# Editing a nanobody against a Paenibacillus BC1872 family protein

The starting design was a 114-residue nanobody (VHH) directed at a BC1872 family protein from Paenibacillus. All structures and outcomes here were computed, and none was tested by experiment.

Target sequence, possibly a single domain of the protein: MNRDEVIAKWNSMSPREWDAWVGETVLNMKPGYNKNLNRHGWTTGERRWSSSIPGFTKDISAAWEVLKKFKTYQITYSESGFSHSGMEYRVIVGRNQDVAYSDIETEAICLAALIAVLTQGEGITE

Starting nanobody: QVQLVESGGGLVQVGGSLRLSCVVSGSIFSNRAVGWYRQAPGKRREMVADIAASGNTYYAGSVKGRFTISRDNAKKTSYLQMNNVKPEDTGVYYCRLYSTRSYWGQGTQVTVSS

Folding the sequences together gives this model.
Amino acid sequence: MNRDEVIAKWNSMSPREWDAWVGETVLNMKPGYNKNLNRHGWTTGERRWSSSIPGFTKDISAAWEVLKKFKTYQITYSESGFSHSGMEYRVIVGRNQDVAYSDIETEAICLAALIAVLTQGEGITE
Amino acid sequence: QVQLVESGGGLVQVGGSLRLSCVVSGSIFSNRAVGWYRQAPGKRREMVADIAASGNTYYAGSVKGRFTISRDNAKKTSYLQMNNVKPEDTGVYYCRLYSTRSYWGQGTQVTVSS
């Protein structure tokens, strides 16, 4: 996907859908059915299973786990907003300097991470 | 220029029903999710319900089974049907249009009396 496609998809989704997308894309969480509990849930690559996805876009502790997947990152706040976007937060991640803006810090973190991971297929490695 | 206007708030007795509306001006309503939030005095604003552009809905545990969120894309409106209201449902109710920039209404007061 390119940046504009990621943003367009983000804009059509709810926060619950954002959290699932982040968990699957950035954290390699996988949806899975637990036959012993007769329930759908999530795994995190270990043998750990959970019935709920973390609130990556709502809870700063969960958003931090997303941010920690990158070797470099920058979070910048401007009370008057950045002149290009008008939004108070700018998050930049990774060597490619993938950037997202939002008026909510946790959402900017998650969107920047999605952009970075989903646009890497343009011939650029980690 | 996106504006959101909530309406339908007021006084409602415990166990009663109330329907809130959020009218969105602007062309982007149909491809965006809408959320309803509430804020009681002295508390932080909290999510109540969301409806995606697809029509998928999500509810806070405290209102699941009692509240129903819906949308009418032709009227650029989201509704929050509040049934079996409780005193803890008292607060200012806000609608939010989801995007890379959040858009918020000014809120409508709901007061649950016993």
């Amino acid at each position: 996907m390119n940046r504009d496609e990621v943003i367009a998809k983000w804009n059509s989704m709810s926060p619950r859908e954002w959290d699932a997308w982040v968990g699957e894309t950035v954290l390699n969480m996988k949806p899975g059915y637990n036959k012993n509990l007769n329930r759908h849930g999530w795994t995190t690559g270990e043998r750990r299973w959970s019935s709920s996805i973390p609130g990556f876009t709502k809870d700063i502790s969960a958003a931090w786990e997303v941010l920690k997947k990158f070797k470099t990152y920058q979070i910048t706040y401007s009370e008057s907003g950045f002149s290009h976007s008008g939004m108070e937060y700018r998050v930049i991640v990774g060597r490619n300097q993938d950037v997202a803006y939002s008026d909510i810090e946790t959402e900017a973190i998650c969107l920047a991470a999605l952009i970075a991971v989903l646009t890497q297929g343009e011939g650029i490695t980690e | 220029q996106v504006q959101l206007v909530e309406s339908g708030g007021g006084l409602v007795q415990v166990g009663g029903s109330l329907r809130l509306s959020c009218v969105v001006s602007g062309s982007i309503f149909s491809n965006r999710a809408v959320g309803w939030y509430r804020q009681a005095p002295g508390k932080r604003r909290e999510m109540v319900a969301d409806i995606a552009a697809s029509g998928n809905t999500y509810y806070a545990g405290s209102v699941k089974g009692r509240f129903t969120i819906s949308r009418d894309n032709a009227k650029k409106t989201s509704y929050l049907q509040m049934n079996n209201v409780k005193p803890e449902d008292t607060g200012v109710y806000y609608c939010r249009l989801y995007s890379t920039r959040s858009y918020w209404g000014q809120g409508t007061q709901v007061t649950v009396s016993s």

Residues are numbered sequentially along each chain, without an antibody numbering scheme.

The nanobody's CDR1 and CDR2 lay along the target's mostly helical stretch from N11 to E17, with R32 against N11, A33 against S14, and Y58 across S14, R16 and E17. In CDR3, Y98 rested on the target's P15 and W18, and R96 formed a salt bridge with E107. The backbone of T100 hydrogen-bonded to the target's N11 and S102, while R101 reached the loop holding G86 and M87. The binder's own S102 hydrogen-bonded to the target's D103.

## S102→G

Replacing the binder's CDR3 S102 with glycine was predicted to weaken binding greatly. The serine had bonded to the target's D103 through both backbone and side chain, and the mutant could not be placed reliably. Glycine lacks the hydroxyl and loosens the backbone, either of which could have cost the loop its hold. The starting design was kept.

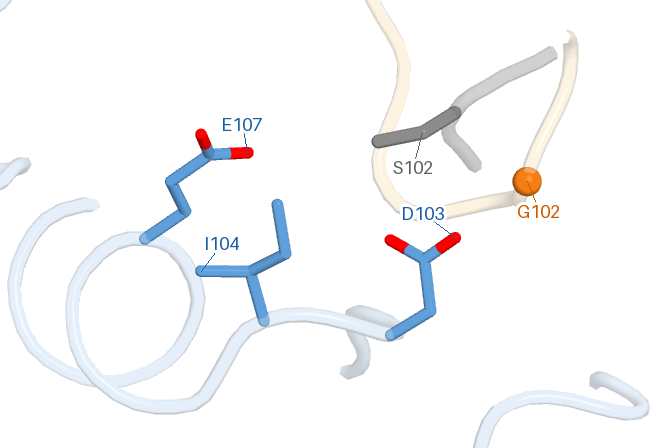
S102→G overlaid on the earlier pose near target D103, I104 and E107, with the old side chain gray, the new one orange and target residues blue. Dashes in these pictures mark polar contacts in a single prediction; the text follows the consensus of the predictions, so the two can differ.

## S54→R and Y58→R

With arginines at CDR2 positions 54 and 58, the mutant ranked far below the starting design. S54 had only grazed the target's E17, whereas Y58 had covered S14, R16 and E17. No dependable pose emerged. Trading a flat ring for a positive charge beside the target's R16 may have been costly, though the edits were not separated.

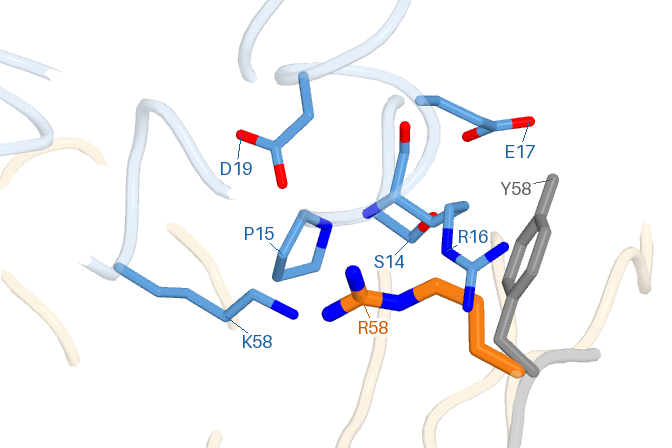
Y58→R overlaid on the earlier pose, with target S14, P15, R16 and E17.

## N31→G and Y58→N

The model found the mutant with N31→G in CDR1 and Y58→N in CDR2 less likely to bind, and left its position uncertain. N31 had made only faint contact with the target's N11 and S12. A short amide at 58 probably could not cover the surface that the ring had, but glycine might also have unsettled CDR1. Neither edit was kept.

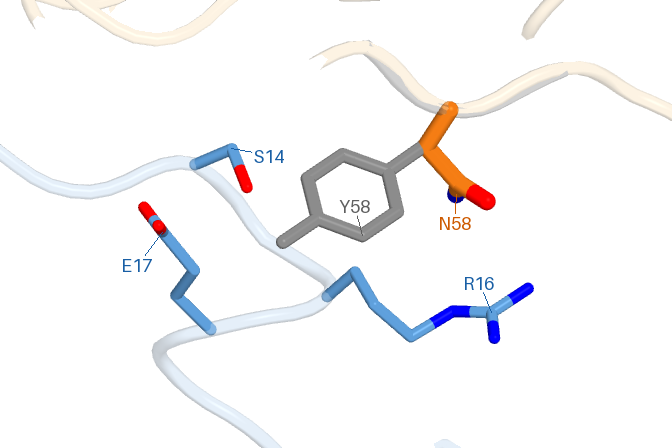
Y58→N overlaid on the earlier pose beside target S14, R16 and E17.

## Y58→F and T100→Q

Y58→F in CDR2 together with T100→Q in CDR3 was predicted to strengthen binding greatly. F58 covered the same target residues as the tyrosine. Q100 kept the backbone hydrogen bonds to the target's N11 and S102, and its longer side chain now reached I7, M87 and L111. Elsewhere, the binder's A33 gained a backbone-to-backbone bond with N11, and the backbone of Y59 bonded to R16.

Glutamine's methylene groups can lie against nonpolar residues while its amide stays available for hydrogen bonding. That extra reach was a plausible source of the gain, although this pair alone could not establish it. The mutant became the best design so far.

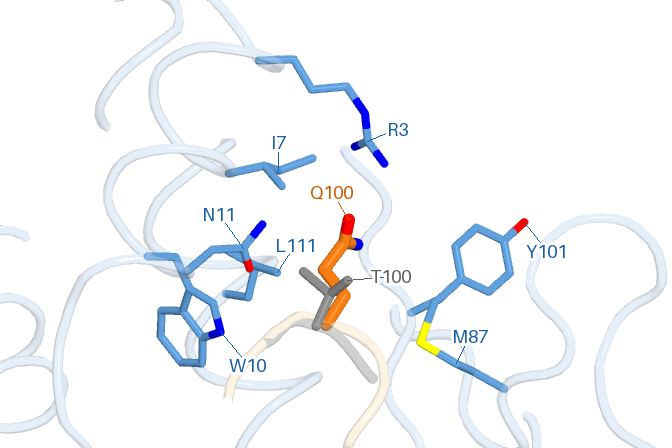
T100→Q among target I7, N11, M87, Y101 and L111.

## D50→W and S102→D

Combining D50→W in CDR2 with S102→D in CDR3 was expected to hurt badly. D50 had sat against the target's S14 and the binder's S102 had bonded to D103, but the mutant had no trustworthy placement. Tryptophan may have been too bulky, and aspartate would have put one negative charge beside another. Either could account for the drop, and both were discarded.

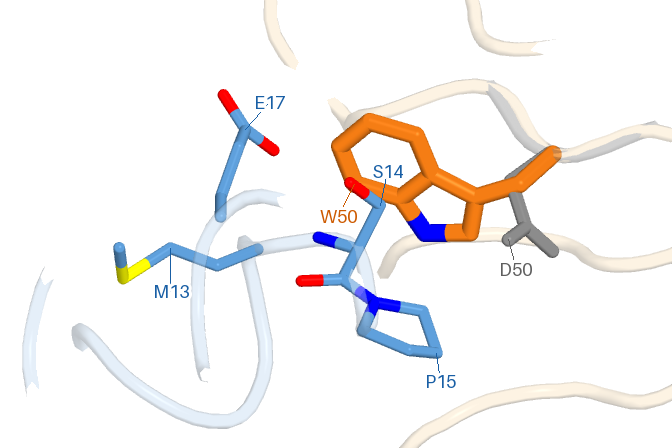
D50→W overlaid on the earlier pose near target M13, S14, P15 and E17.

## R32→L

The CDR1 edit R32→L ranked higher than the best design so far. Leucine lay against the target's N11 just as arginine had, so the contacts did not explain the gain. Arginine had formed no salt bridge there, and a compact, uncharged side chain may have offered similar packing with less flexibility to give up. L32 was carried forward.

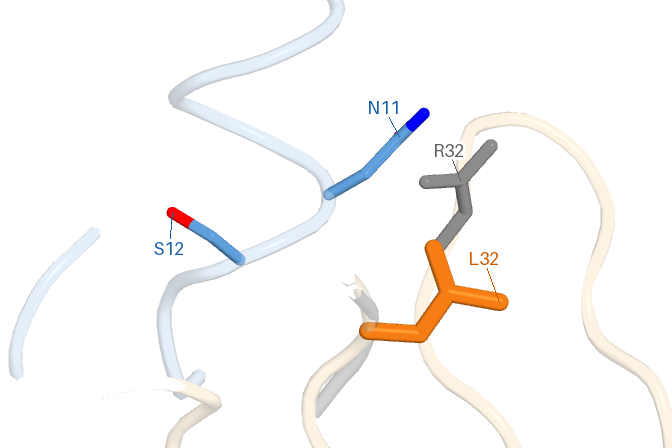
R32→L next to target N11 and S12.

## A53→M and R96→Y

A53→M in CDR2 and R96→Y in CDR3 made the nanobody much less likely to bind, by the model, which did not settle on a pose. A53 had nestled against the target's S12, backbone bonded to backbone, an approach that methionine might obstruct. Tyrosine could not replace the salt bridge from R96 to the target's E107. The share of each edit was unknown, and neither was kept.

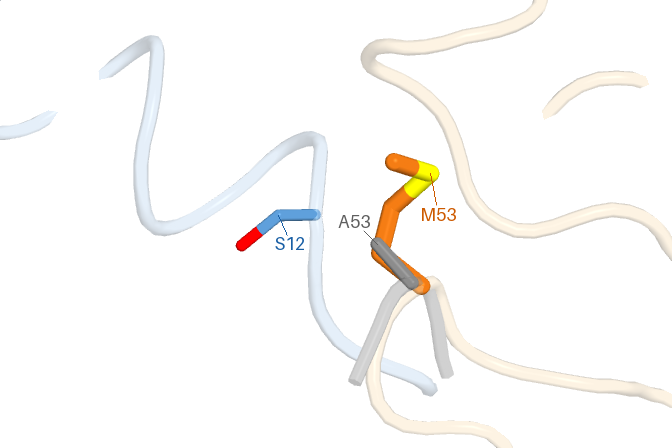
A53→M beside target S12.

## Y98→W

Enlarging Y98 in CDR3 to tryptophan dropped the design far down the ranking. The new ring still met the target's W18 but left P15 for N11. The binder's A33, D50 and A52 picked up contacts with S12, P15 and M13, respectively. However, L32 lost N11, and Q100 lost both its contact with I7 and its backbone bond to N11. The larger ring seemed to have shifted the interface at the expense of more useful contacts, so Y98 stayed.

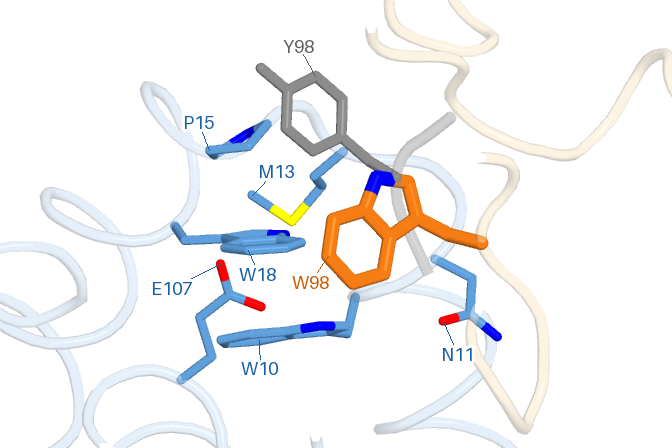
Y98→W with target N11, P15, W18 and their neighbors.

## F58→L and S99→T

Changing F58 to leucine in CDR2 and S99 to threonine in CDR3 was predicted to weaken binding. L58 touched only the target's R16, giving up S14 and E17. T99 settled against N11, where serine had merely brushed W10, N11 and W18. Hydrogen bonds also disappeared, from Y59 to R16, from Q100 to N11 and from the binder's S102 side chain to D103. Reduced coverage at 58 or crowding at 99 could have been responsible, and the pair was dropped.

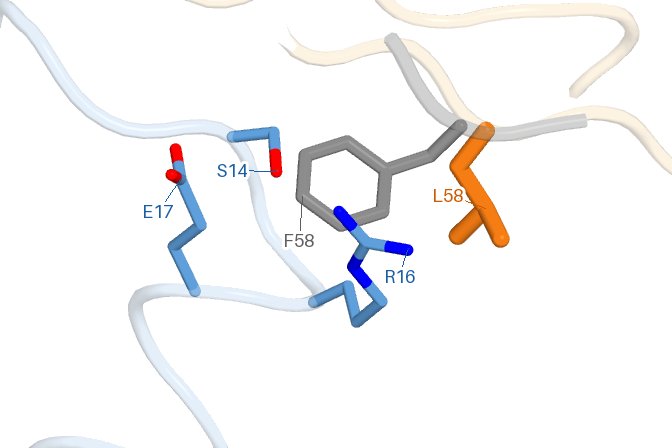
F58→L beside target S14, R16 and E17.

## F58→L and Y59→S

The adjacent CDR2 edits F58→L and Y59→S ranked much lower than the best design so far, with no credible pose. F58 had spanned the target's S14, R16 and E17, and Y59 had bonded to R16 through its backbone. Serine could in principle keep that bond, so the tyrosine ring may have helped hold the backbone in place. Its loss was not tested alone, and both rings were retained.

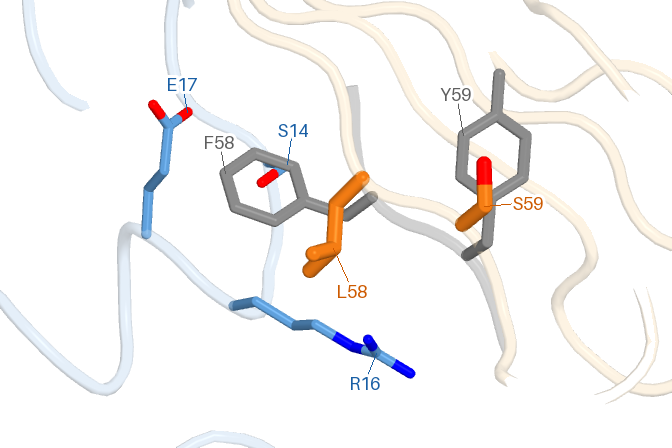
F58→L and Y59→S with target S14, R16 and E17.

## Q100→I

Isoleucine in place of Q100 in CDR3 was expected to hurt severely. It preserved the packing against the target's I7, M87 and L111 and the backbone bond to N11. Gone were the backbone bond to the target's S102 and a side-chain bond that glutamine had by now made to the backbone of the target's Y101. The binder's S102 also lost its bonds to D103.

Nonpolar contact was evidently not enough. An unbranched side chain with a polar tip appeared to keep CDR3 aligned with the target's strand, and Q100 stayed.

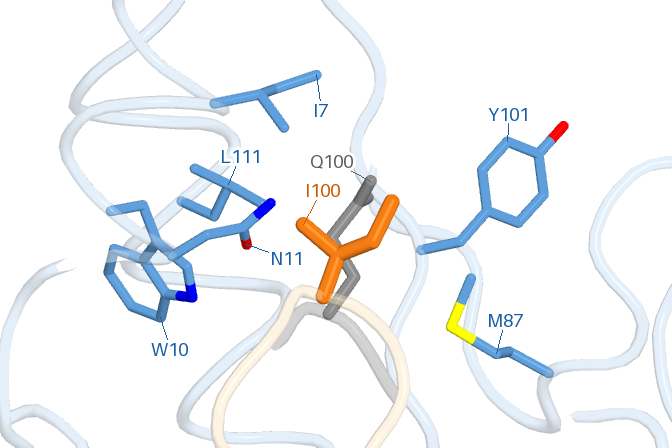
Q100→I among target I7, N11, M87, Y101 and L111.

## R96→K and R101→L

A mutant carrying R96→K and R101→L, both in CDR3, was less likely to bind, by the model. K96 kept its charge but lost the salt bridge to the target's E107 and only skimmed I104. L101 still lay against G86, M87 and D103, without arginine's hydrogen bond to the G86 backbone or its salt bridge to E88. Q100 gained a backbone bond to D103 and lost the one to N11. This acidic region seemed to suit arginine's reach and charge, though the edits could not be weighed separately. Both arginines were kept.

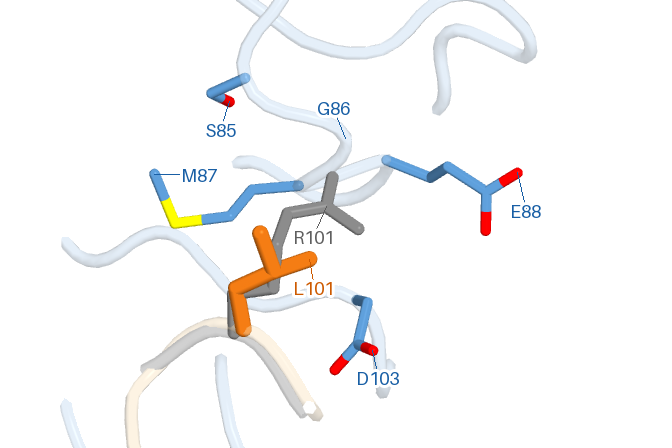
R101→L near target G86, M87, E88 and D103.

## L32→W and Y98→I

L32→W in CDR1 with Y98→I in CDR3 brought a large predicted weakening of binding, and the complex could not be modelled with confidence. Leucine had rested on the target's N11, and tyrosine on P15 and W18. Tryptophan may have crowded the helix, while isoleucine lacked the flat face that suits proline and tryptophan rings. Neither explanation was isolated, and the best design so far stood.

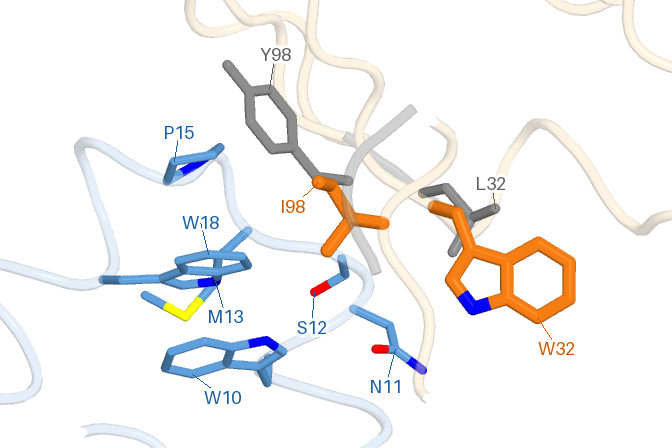
L32→W and Y98→I with target N11, S12, P15 and W18.

## Y59→S and Q100→N

Pairing Y59→S in CDR2 with Q100→N in CDR3 left the design ranked far lower and without a reliable pose. Asparagine has the same amide as glutamine on a shorter stem, and may have fallen short of the target's I7, M87, L111 and Y101 backbone. Serine might also have disturbed the backbone bond from position 59 to R16, so length alone could not be blamed. Both edits were set aside.

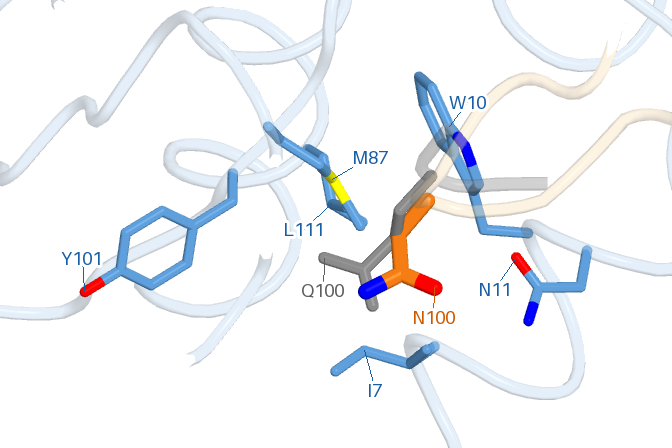
Q100→N among target I7, N11, M87, Y101 and L111.

## F58→Y

Restoring tyrosine at CDR2 position 58 left the ranking about the same. The ring covered the target's S14, R16 and E17 as before, and the hydroxyl added a hydrogen bond to E17 with no evident benefit, perhaps because water serves that group equally well. This suggested that the earlier gain from Y58→F with T100→Q had come mainly from the glutamine. F58 remained.

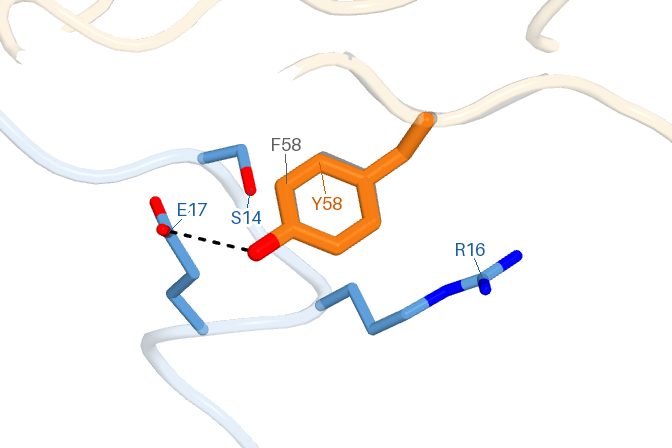
F58→Y beside target S14, R16 and E17.

## A33→S

In CDR1, A33→S was expected to hurt. Serine kept the backbone bond to the target's N11 and exchanged alanine's packing against M13 for hydrogen bonds to the backbone of S12 and M13. Those bonds may not have repaid the cost of stripping water from a hydroxyl and fitting it into so close a space. A33 was retained.

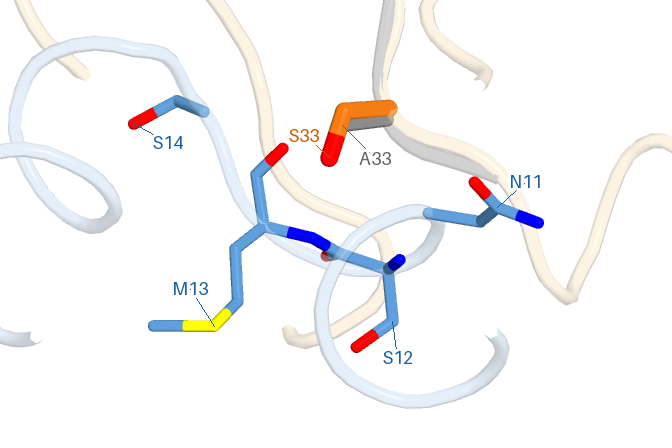
A33→S against target N11, S12, M13 and S14.

## I28→T and A52→N

I28→T in CDR1 plus A52→N in CDR2 made the design more likely to bind, by the model. Position 28 had no stable target contact before or after. A52 had been at the edge of contact with the target's S12, S14 and E17, whereas N52 lay against E17 and hydrogen-bonded to it, as the binder's N56 lost its own bond to E17. A better-placed amide could explain the gain, but an indirect effect of T28 could not be excluded. Both edits entered the best design so far.

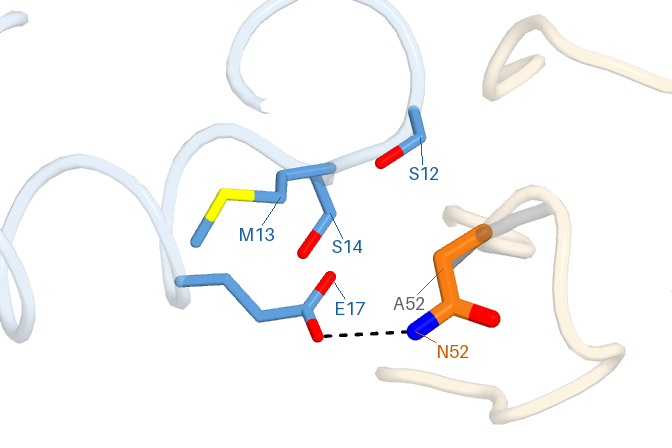
A52→N with target S12, M13, S14 and E17.

## D50→N and S99→D

The model ranked D50→N in CDR2 with S99→D in CDR3 much lower. Where D50 had sat against the target's S14, N50 made only glancing contact with S14 and P15. D99 gained a hydrogen bond to N11, but F58 came away from S14 and E17, and Y59 lost its backbone bond to R16. Moving a negative charge from one loop to another seemed to have loosened CDR2, though which edit did so was unclear. Neither was adopted.

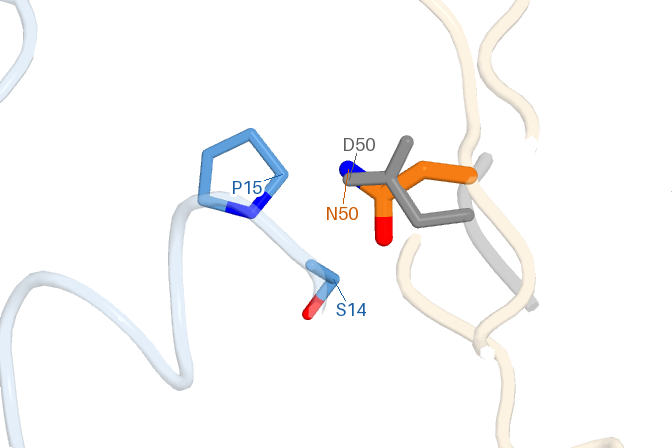
D50→N next to target S14 and P15.

## A33→G

Trimming A33 in CDR1 to glycine made no appreciable difference to predicted binding. The backbone bond to the target's N11 survived. Position 33 no longer touched M13, but the binder's N52 now did, and Y98 gained contact with S14. Alongside the serine result, this suggested that the methyl group was dispensable while an added hydroxyl was unwelcome. Alanine stayed.

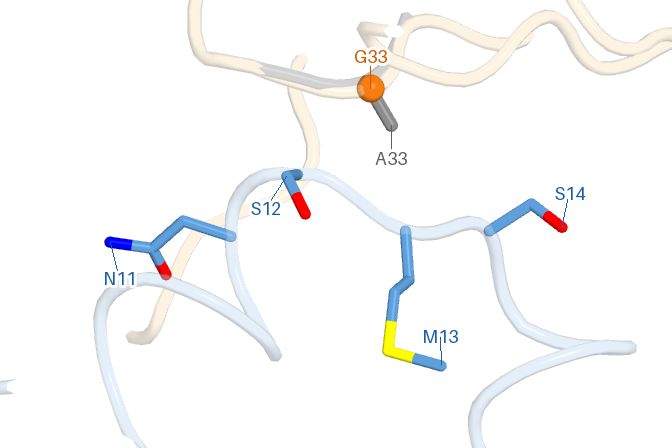
A33→G against target N11, S12, M13 and S14.

## The final design

The best design overall carried I28→T, R32→L, A52→N, Y58→F and T100→Q. It ranked far higher than the start, and its interface was predicted with confidence.

Final nanobody: QVQLVESGGGLVQVGGSLRLSCVVSGSTFSNLAVGWYRQAPGKRREMVADINASGNTFYAGSVKGRFTISRDNAKKTSYLQMNNVKPEDTGVYYCRLYSQRSYWGQGTQVTVSS

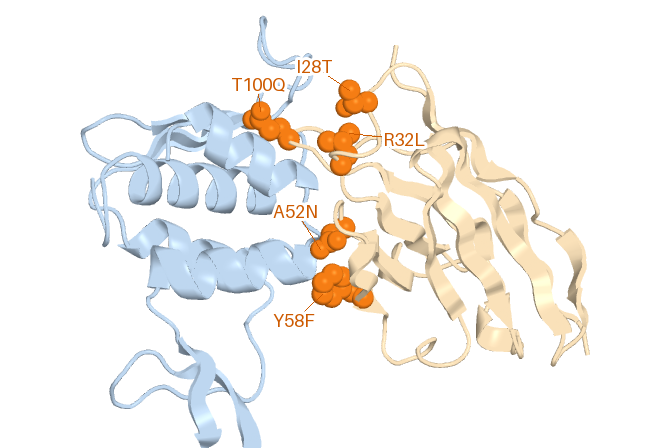
The final complex, with the target pale blue, the binder pale orange and the side chains that differ from the start shown as orange spheres.

## What this target wants from a binder

In CDR3, the predictions favored glutamine at 100, long enough to reach the target's I7, M87 and L111 and polar enough to bond to its Y101 backbone. They also favored serine at 102 facing D103, and tyrosine at 98 over P15 and W18. Arginines at 96 and 101 complemented the target's E107, E88 and D103, although they were only replaced in paired edits.

Along the target's N11 to E17 stretch, the predictions favored leucine over arginine at 32, and alanine or glycine at 33, where the backbone bonded to N11. Phenylalanine and tyrosine served equally at 58. Support for D50, N52, A53 and Y59 was less direct, again because it came from paired edits.

The clearest things to avoid were glycine at 102, isoleucine at 100, tryptophan at 98 and serine at 33. Every mutant without a ring at 58 also ranked lower, though each carried a second edit. An extra hydrogen bond did not reliably help, and the predictions generally favored side chains that left the existing backbone bonds to the target intact.